# Exploring replacements in an antibody Fv against a cupin domain-containing protein

The target is a cupin domain-containing protein: MSAGIYVLPPGATDNQSPHKEDEIYYVVRGKSKMRLGREERSISQGDVIFVEKNLEHRFFDIAEELVLLVVFAPAESG

The starting Fv, numbered sequentially along each chain: VH: EVQLVESGGGLVQPGGSLRLSCAASGFDYDYYFMHWVRQAPGKGLEWVASIDTFEDITYYADSVKGRFTISADTSKNTAYLQMNSLRAEDTAVYYCARPKNRGFLGFKVYWGQGTLVTVSS VL: DIQMTQSPSSLSASVGDRVTITCRASQSISYYLAWYQQKPGKAPKLLIYSASILASGVPSRFSGSRSGTDFTLTISSLQPEDFATYYCQQYLTASWTFGQGTKVEIK

In silico complex, binder last:
């Protein structure tokens, strides 16, 4: 299991590729939209988001600096 | 094992056109961003264009807007730069670069070897 | 539009010297700053990302730091193979911006 903090200020481009690991995001603070596969949703402080492995996802339209706790399971393999 | 290979460079007259290709291989998952960066002889690195194939968004430097078009064929893992109305100042080695941004896990960037474009009479 | 101002444009140093190169962003880019080394005829090589994190395989004599919008690349003890040109780059946005480069010459 791996964990860390991901910060996206307003104006940032989230350009991540799909991950081979399942992951959880916890929104420590901030507001944005999120695309999760073909679905869009608004996210804000306190939200918990599960992203299964290989699912495309992107944070966008970052209204307030986004600070995310990210947990991967299993631990990042490479 | 991971490779980016640019092609399509050459000598062209001012006002002419060229199409550059950037073929990717050896990647173990899809990449959604690709960038073209150029370097004129004896000069620094200059970003030219980017494509986000997930959001279907393109970005261009002011110096190339309206003349250059970036596109991608994701089924071939290949990006393209169509260059029209070429000028002498477009003479450069053109690199493709593909970032791998894994959030807190890090940032990598893969570069091709470059392809030379010469625009002269 | 994010501008990256890099200094100096060139320097000469001896093997073993401590070398410092600076880069200033025109606005906040958080930690989204990379440093590259480029040798003649080669593509750029990533040295530092996230302002201060060493890329895989990069010698520990290289380090990066950030203070606000000011960024520093340091080579603690210059080696003959460090003759190259160095660039900073912001990657906060998809519209990348590079500093103008610093040519490091070994005396």
């Amino acid at each position: 299991m791996s964990a860390g903090i991901y910060v996206l200020p307003p104006g940032a481009t989230d350009n991540q590729s799909p991950h081979k690991e399942d992951e959880i995001y916890y929104v420590v603070r901030g507001k944005s939209k999120m695309r999760l596969g073909r679905e869009e949703r608004s996210i804000s402080q306190g939200d918990v988001i599960f992203v299964e492995k290989n699912l495309e996802h992107r944070f966008f339209d970052i209204a307030e600096e986004l600070v995310l706790l990210v947990v991967f399971a299993p631990a990042e393999s490479g | 094992e991971v490779q980016l290979v640019e092609s399509g460079g050459g000598l062209v007259q001012p006002g002419g056109s060229l199409r550059l290709s950037c073929a990717a291989s050896g990647f173990d998952y899809d990449y959604y961003f690709m960038h073209w960066v150029r370097q004129a002889p004896g000069k620094g690195l200059e970003w030219v264009a980017s494509i986000d194939t997930f959001e279907d968004i393109t970005y261009y430097a002011d110096s190339v807007k309206g003349r250059f078009t970036i596109s991608a064929d994701t089924s071939k893992n290949t990006a393209y730069l169509q260059m029209n109305s070429l000028r002498a100042e477009d003479t450069a080695v053109y690199y493709c670069a593909r970032p791998k941004n894994r959030g807190f896990l890090g940032f990598k960037v893969y570069w091709g070897q470059g392809t030379l474009v010469t625009v002269s009479s | 539009d994010i501008q990256m101002t890099q200094s100096p444009s060139s320097l000469s140093a001896s093997v073993g010297d401590r070398v410092t190169i600076t880069c200033r962003a025109s606005q906040s880019i958080s930690y989204y700053l990379a440093w590259y080394q480029q040798k003649p005829g080669k593509a750029p090589k990533l040295l530092i990302y996230s302002a201060s994190i060493l890329a895989s395989g990069v010698p520990s004599r290289f380090s990066g730091s950030r203070s606000g919008t000011d960024f520093t690349l340091t080579i603690s003890s210059l080696q003959p193979e460090d003759f190259a040109t160095y660039y900073c780059q912001q990657y906060l946005t998809a519209s990348w911006t590079f500093g103008q480069g610093t040519k490091v010459e070994i005396k």

All structures and binding effects described here are computed predictions, not laboratory measurements.

## VH K100A + G103A

Together, VH K100A + G103A are predicted to be tolerated. In CDR-H3, Lys100 only grazes target Gly78, and Ala100 similarly grazes target Ser17. The methyl group of Ala103 settles against target Tyr6 and Val70, but VH Phe104 loses Val70, so the changes may cancel. The starting design remains the current lead.

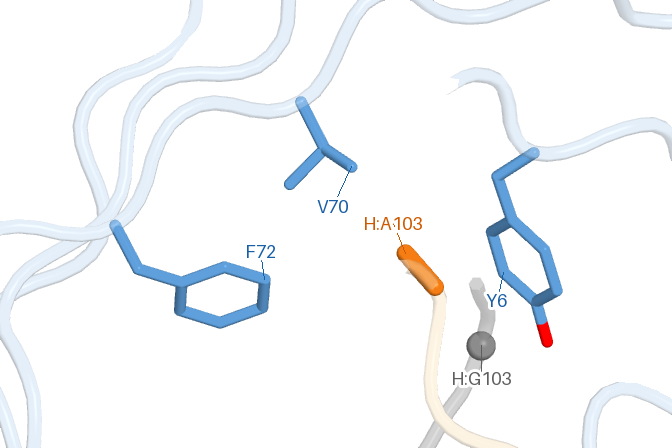
VH G103A beside target Tyr6, Val70 and Phe72, with the old residue in gray, the new in orange and the target's residues in blue. Here and below, any dashes link polar atoms that lie close in one sampled model; the description keeps to bonds found in a majority of the models.

## VH N101F

Computed binding holds steady with VH N101F. The ring still rests against target Asn15 but cannot make asparagine's hydrogen bond to it. New contacts elsewhere may offset this and other losses, including the salt bridge from VH Asp28 to target Lys20. Asn101 stays.

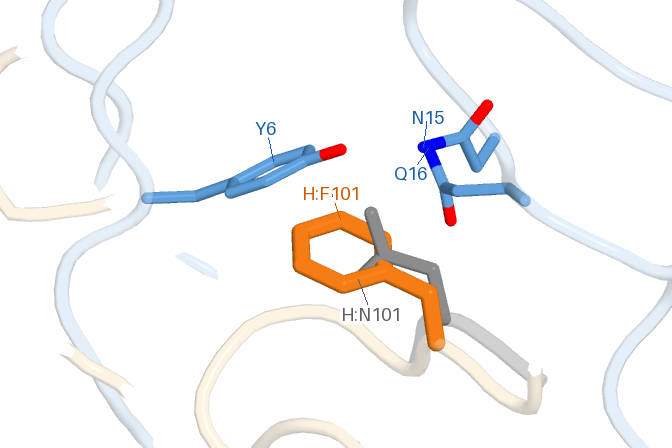
VH N101F with target Tyr6, Asn15 and Gln16.

## VL Y31E + T93Y

The mutant VL Y31E + T93Y brings a large predicted loss and is dropped. Tyr31 lies against target Val7 and hydrogen-bonds to its backbone, while Thr93 skims target Gly11 and Thr13. The mutant cannot be placed reliably, so its contacts are unknown. Losing the ring at 31 or crowding the target loop at 93 could be responsible.

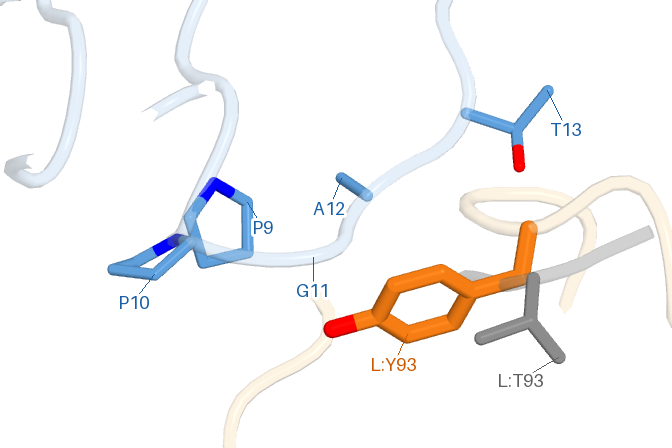
VL T93Y by the target stretch from Pro9 to Thr13.

## VH Y31H + L105I

VH Y31H + L105I is predicted to strengthen binding and becomes the current lead. Where Tyr31 only brushes target Ser17, the smaller His31 sits against target Glu56, a plausible partner for its polar ring. Ile105 keeps leucine's contact with target Glu76, though here it misses Phe72. Nearby, VH Tyr32 stops leaning on target Pro18 and Glu56. Neither replacement can be credited alone.

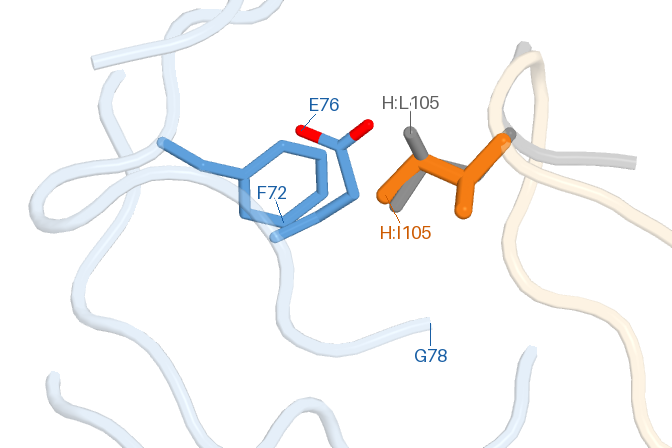
VH L105I near target Phe72, Glu76 and Gly78.

## VH F104G

With VH F104G, computed binding goes up, and the replacement is carried forward. Phe104 covers target strand residues Ala3, Gly4, Val70 and Phe72, whereas glycine hardly reaches Ile5 and Tyr6. Giving up hydrophobic contact is usually costly, but VH Asn101 gains a hydrogen bond to target Tyr6. Removing the ring may let the loop settle more comfortably.

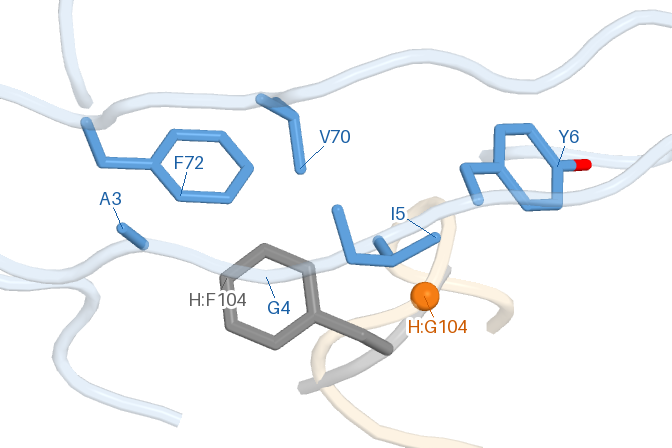
VH F104G with target Ala3 through Tyr6, Val70 and Phe72.

## VH F33Y + VL Y31Q

Combining VH F33Y + VL Y31Q is predicted to weaken binding, so the current lead stands. VH Phe33 touches target Thr13, Asn15 and Arg58, and tyrosine keeps Thr13 and Asn15 only. VL Gln31 gives up tyrosine's close fit and backbone hydrogen bond with target Val7. Either change could account for the result.

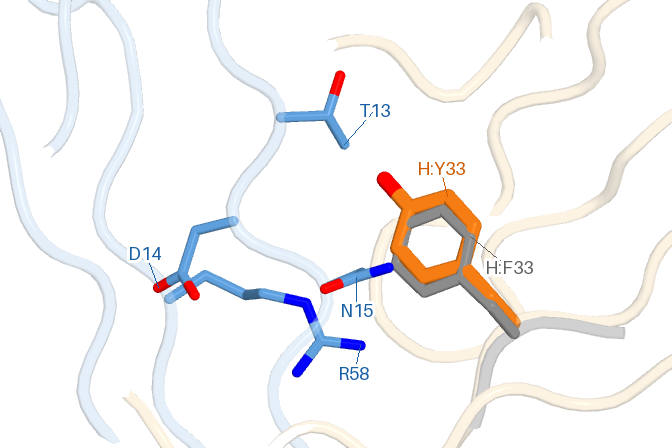
VH F33Y among target Thr13, Asp14, Asn15 and Arg58.

## VH F54H + I105V

VH F54H + I105V leaves predicted binding about level and is not kept. His54 retains target Glu56 but loses Arg35 and Arg58, whose flat guanidinium groups suit a phenyl ring. Val105 adds target Ala3 to the Phe72 and Glu76 contacts that isoleucine makes in the current lead. A gain may be masking a loss.

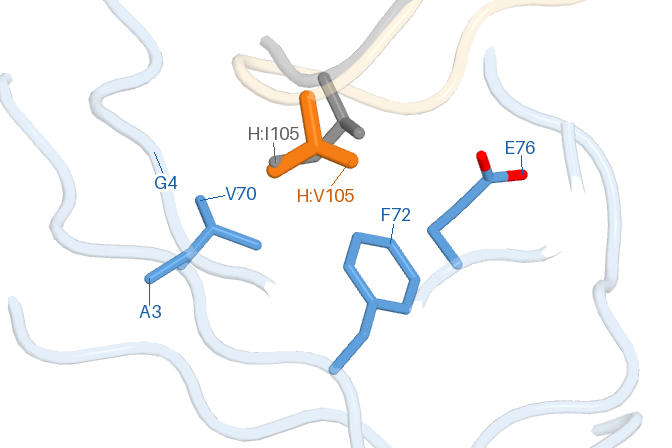
VH I105V with target Ala3, Gly4, Val70, Phe72 and Glu76.

## VH Y29H + F33M

Computed binding goes down for VH Y29H + F33M, and the mutant is set aside. His29 lies along target Ser17 and Pro18 but lacks tyrosine's hydrogen bond to the Pro18 backbone. Met33 holds target Asn15 while losing Thr13 and Arg58, suggesting that a flexible chain fills this site less well than a ring.

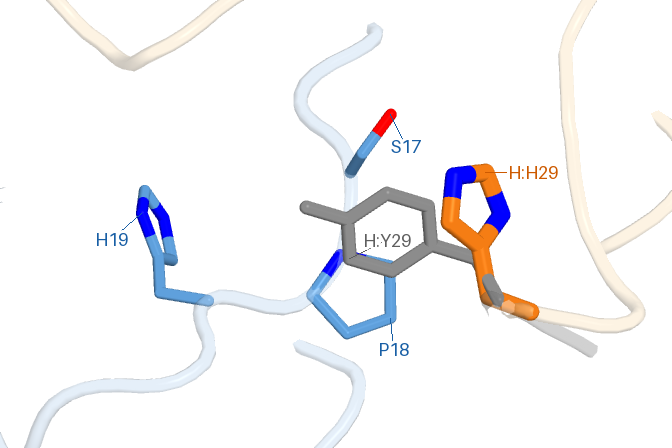
VH Y29H alongside target Ser17, Pro18 and His19.

## VH F33W

On its own, VH F33W is predicted to be damaging. The indole still meets target Thr13 and Asn15 but misses Arg58, and VH Asn101 loses its hydrogen bond to target Tyr6. The larger ring may disturb the neighboring loop. Phe33 stays.

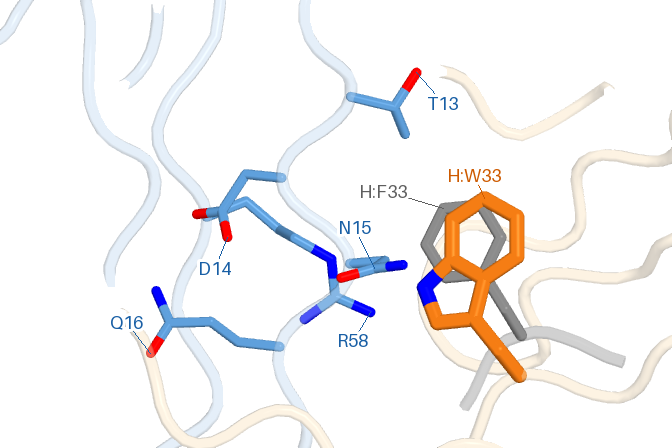
VH F33W with target Thr13 through Gln16 and Arg58.

## VH Y29N

The replacement VH Y29N is predicted to be tolerated, and the current lead is unchanged. The short asparagine only skims target Ser17 and Pro18, losing the backbone hydrogen bond, and VH Phe33 parts from target Arg58. Neither contact appears essential, which points toward F33M as the costly half of the earlier pair.

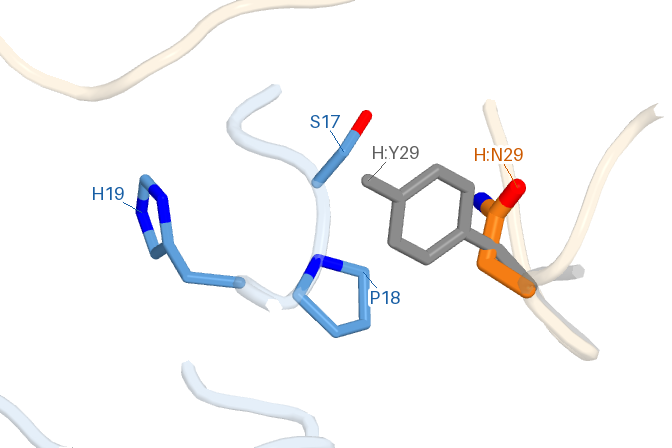
VH Y29N near target Ser17, Pro18 and His19.

## VH H31W + R102H

Predicted binding scarcely moves with VH H31W + R102H, and neither is retained. Trp31 leaves target Glu56 without finding a lasting partner. His102 trades arginine's salt bridge to target Glu76 and hydrogen bond to the Gly78 backbone for a hydrogen bond to Glu21 and contact with Phe72. One polar arrangement may substitute for the other.

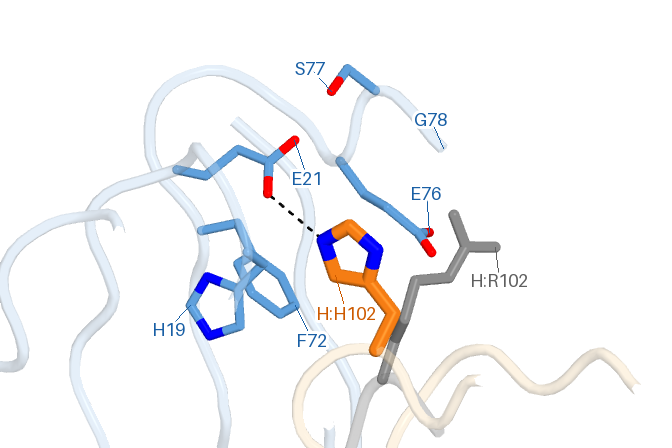
VH R102H among target His19, Glu21, Phe72 and Glu76 through Gly78.

## VH E55M + G103P

VH E55M + G103P is predicted to boost binding and takes over as the current lead. Met55 gives up glutamate's salt bridge to target Arg35 but stretches across Arg35, Arg58 and Phe60, whose hydrocarbon portions suit a nonpolar chain. Pro103 fits against target Tyr6 and Gln16, which glycine only grazes, and may stiffen the loop. Their separate contributions are unknown.

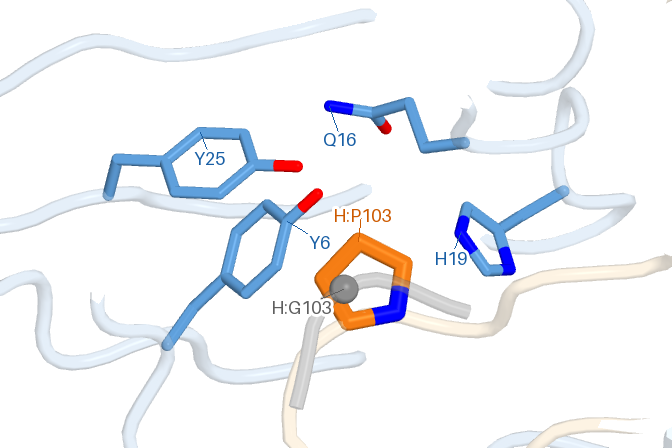
VH G103P with target Tyr6, Gln16, His19 and Tyr25.

## VH Y32G + G106H

The pair VH Y32G + G106H is predicted to be neutral and is not adopted. Neither original residue consistently touches the target in the current lead. Gly32 only approaches target Glu56 and Arg58, and His106 brushes target Glu76 and Gly78, so both positions seem peripheral.

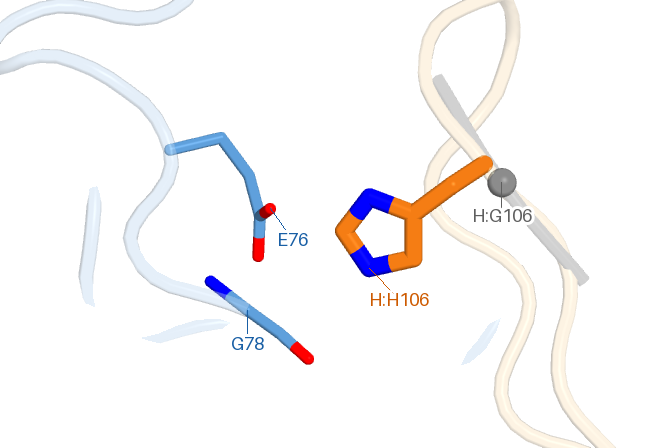
VH G106H near target Glu76 and Gly78.

## VH F33W + G106H

A predicted loss follows VH F33W + G106H, leaving the current lead in place. His106 now rests on target Glu76, and Trp33 keeps target Thr13 and Asn15. As with F33W alone, however, the hydrogen bond from VH Asn101 to target Tyr6 disappears, making tryptophan the likelier cause.

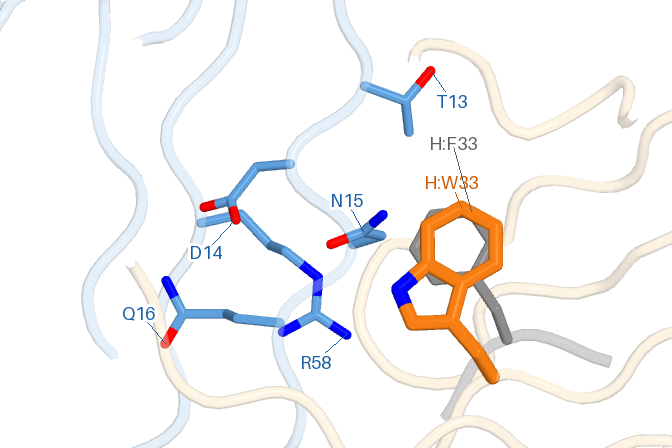
VH F33W beside target Thr13, Asp14, Asn15, Gln16 and Arg58.

## VH F33Y + M55I

VH F33Y + M55I is predicted to diminish binding and is discarded. The shorter, branched Ile55 reaches target Arg35 but loses Arg58 and Phe60. Tyr33 touches the same target residues as phenylalanine, so the contacts do not explain any cost of its hydroxyl.

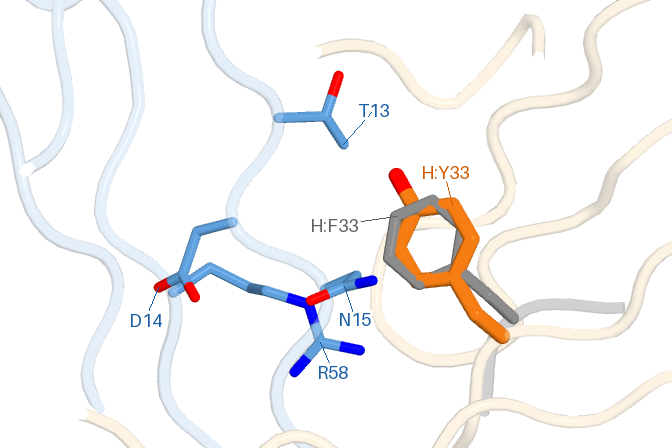
VH F33Y with target Thr13 through Asn15 and Arg58.

## VH K100I + N101Q

Computed binding stays about the same with VH K100I + N101Q, so neither is carried forward. Ile100 cannot make lysine's hydrogen bond to the target Gly78 backbone. Gln101 loses the hydrogen bonds to target Tyr6 and Asn15 but lies against both and preserves the backbone pairing with target Ser17, which may be enough.

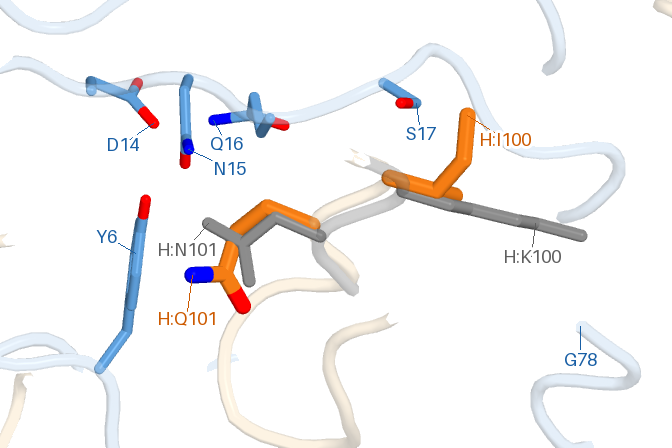
VH K100I + N101Q with target Tyr6, Asp14 through Ser17 and Gly78.

## The final design

The overall best design carries VH Y31H + E55M + G103P + F104G + L105I, with VL unchanged. It shows a large predicted gain over the start, and its interface is modelled with moderate confidence.

Its sequence: VH: EVQLVESGGGLVQPGGSLRLSCAASGFDYDHYFMHWVRQAPGKGLEWVASIDTFMDITYYADSVKGRFTISADTSKNTAYLQMNSLRAEDTAVYYCARPKNRPGIGFKVYWGQGTLVTVSS VL: DIQMTQSPSSLSASVGDRVTITCRASQSISYYLAWYQQKPGKAPKLLIYSASILASGVPSRFSGSRSGTDFTLTISSLQPEDFATYYCQQYLTASWTFGQGTKVEIK

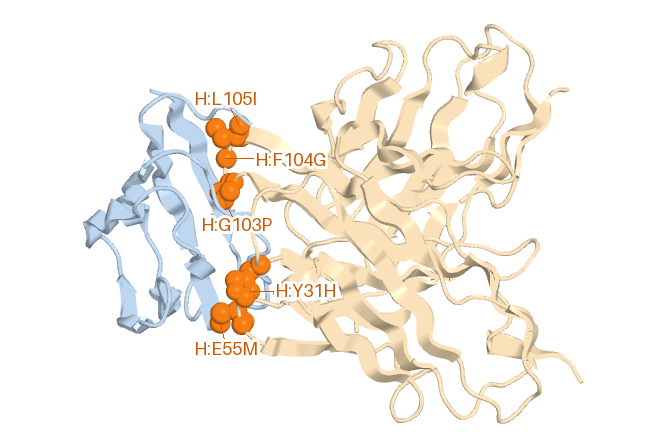
The final complex, with the target in pale blue, the binder in pale orange and side chains that differ from the start as orange spheres.

## What this target wants from a binder

The predictions favor phenylalanine at VH 33, against target Thr13 and Asn15. Every mutant with tyrosine, methionine or tryptophan there shows a predicted loss, although only tryptophan is tested alone.

Around target Arg35, Arg58 and Phe60, the favored design uses an aromatic ring at VH 54 and a long nonpolar chain at VH 55, while VH Asp52 supplies a salt bridge to Arg58. VH His31 sits by target Glu56 but appears replaceable.

In CDR-H3, the predictions favor compact residues: proline at VH 103 against target Tyr6 and Gln16, glycine rather than phenylalanine at 104, and a branched aliphatic residue at 105 near target Phe72. VH 101 accepts several side chains that stay against target Asn15, and VH 102 suits a polar partner for target Glu76 or Glu21.

On the light chain, VL Tyr31 and Tyr32 hold target Val7, while the backbones of VL Leu92 and Ala94 bond to target Thr13. Although the evidence comes only from paired replacements, the predictions favor keeping the ring at VL 31 and avoiding both a bulky residue at VL 93 and a shorter, branched one at VH 55.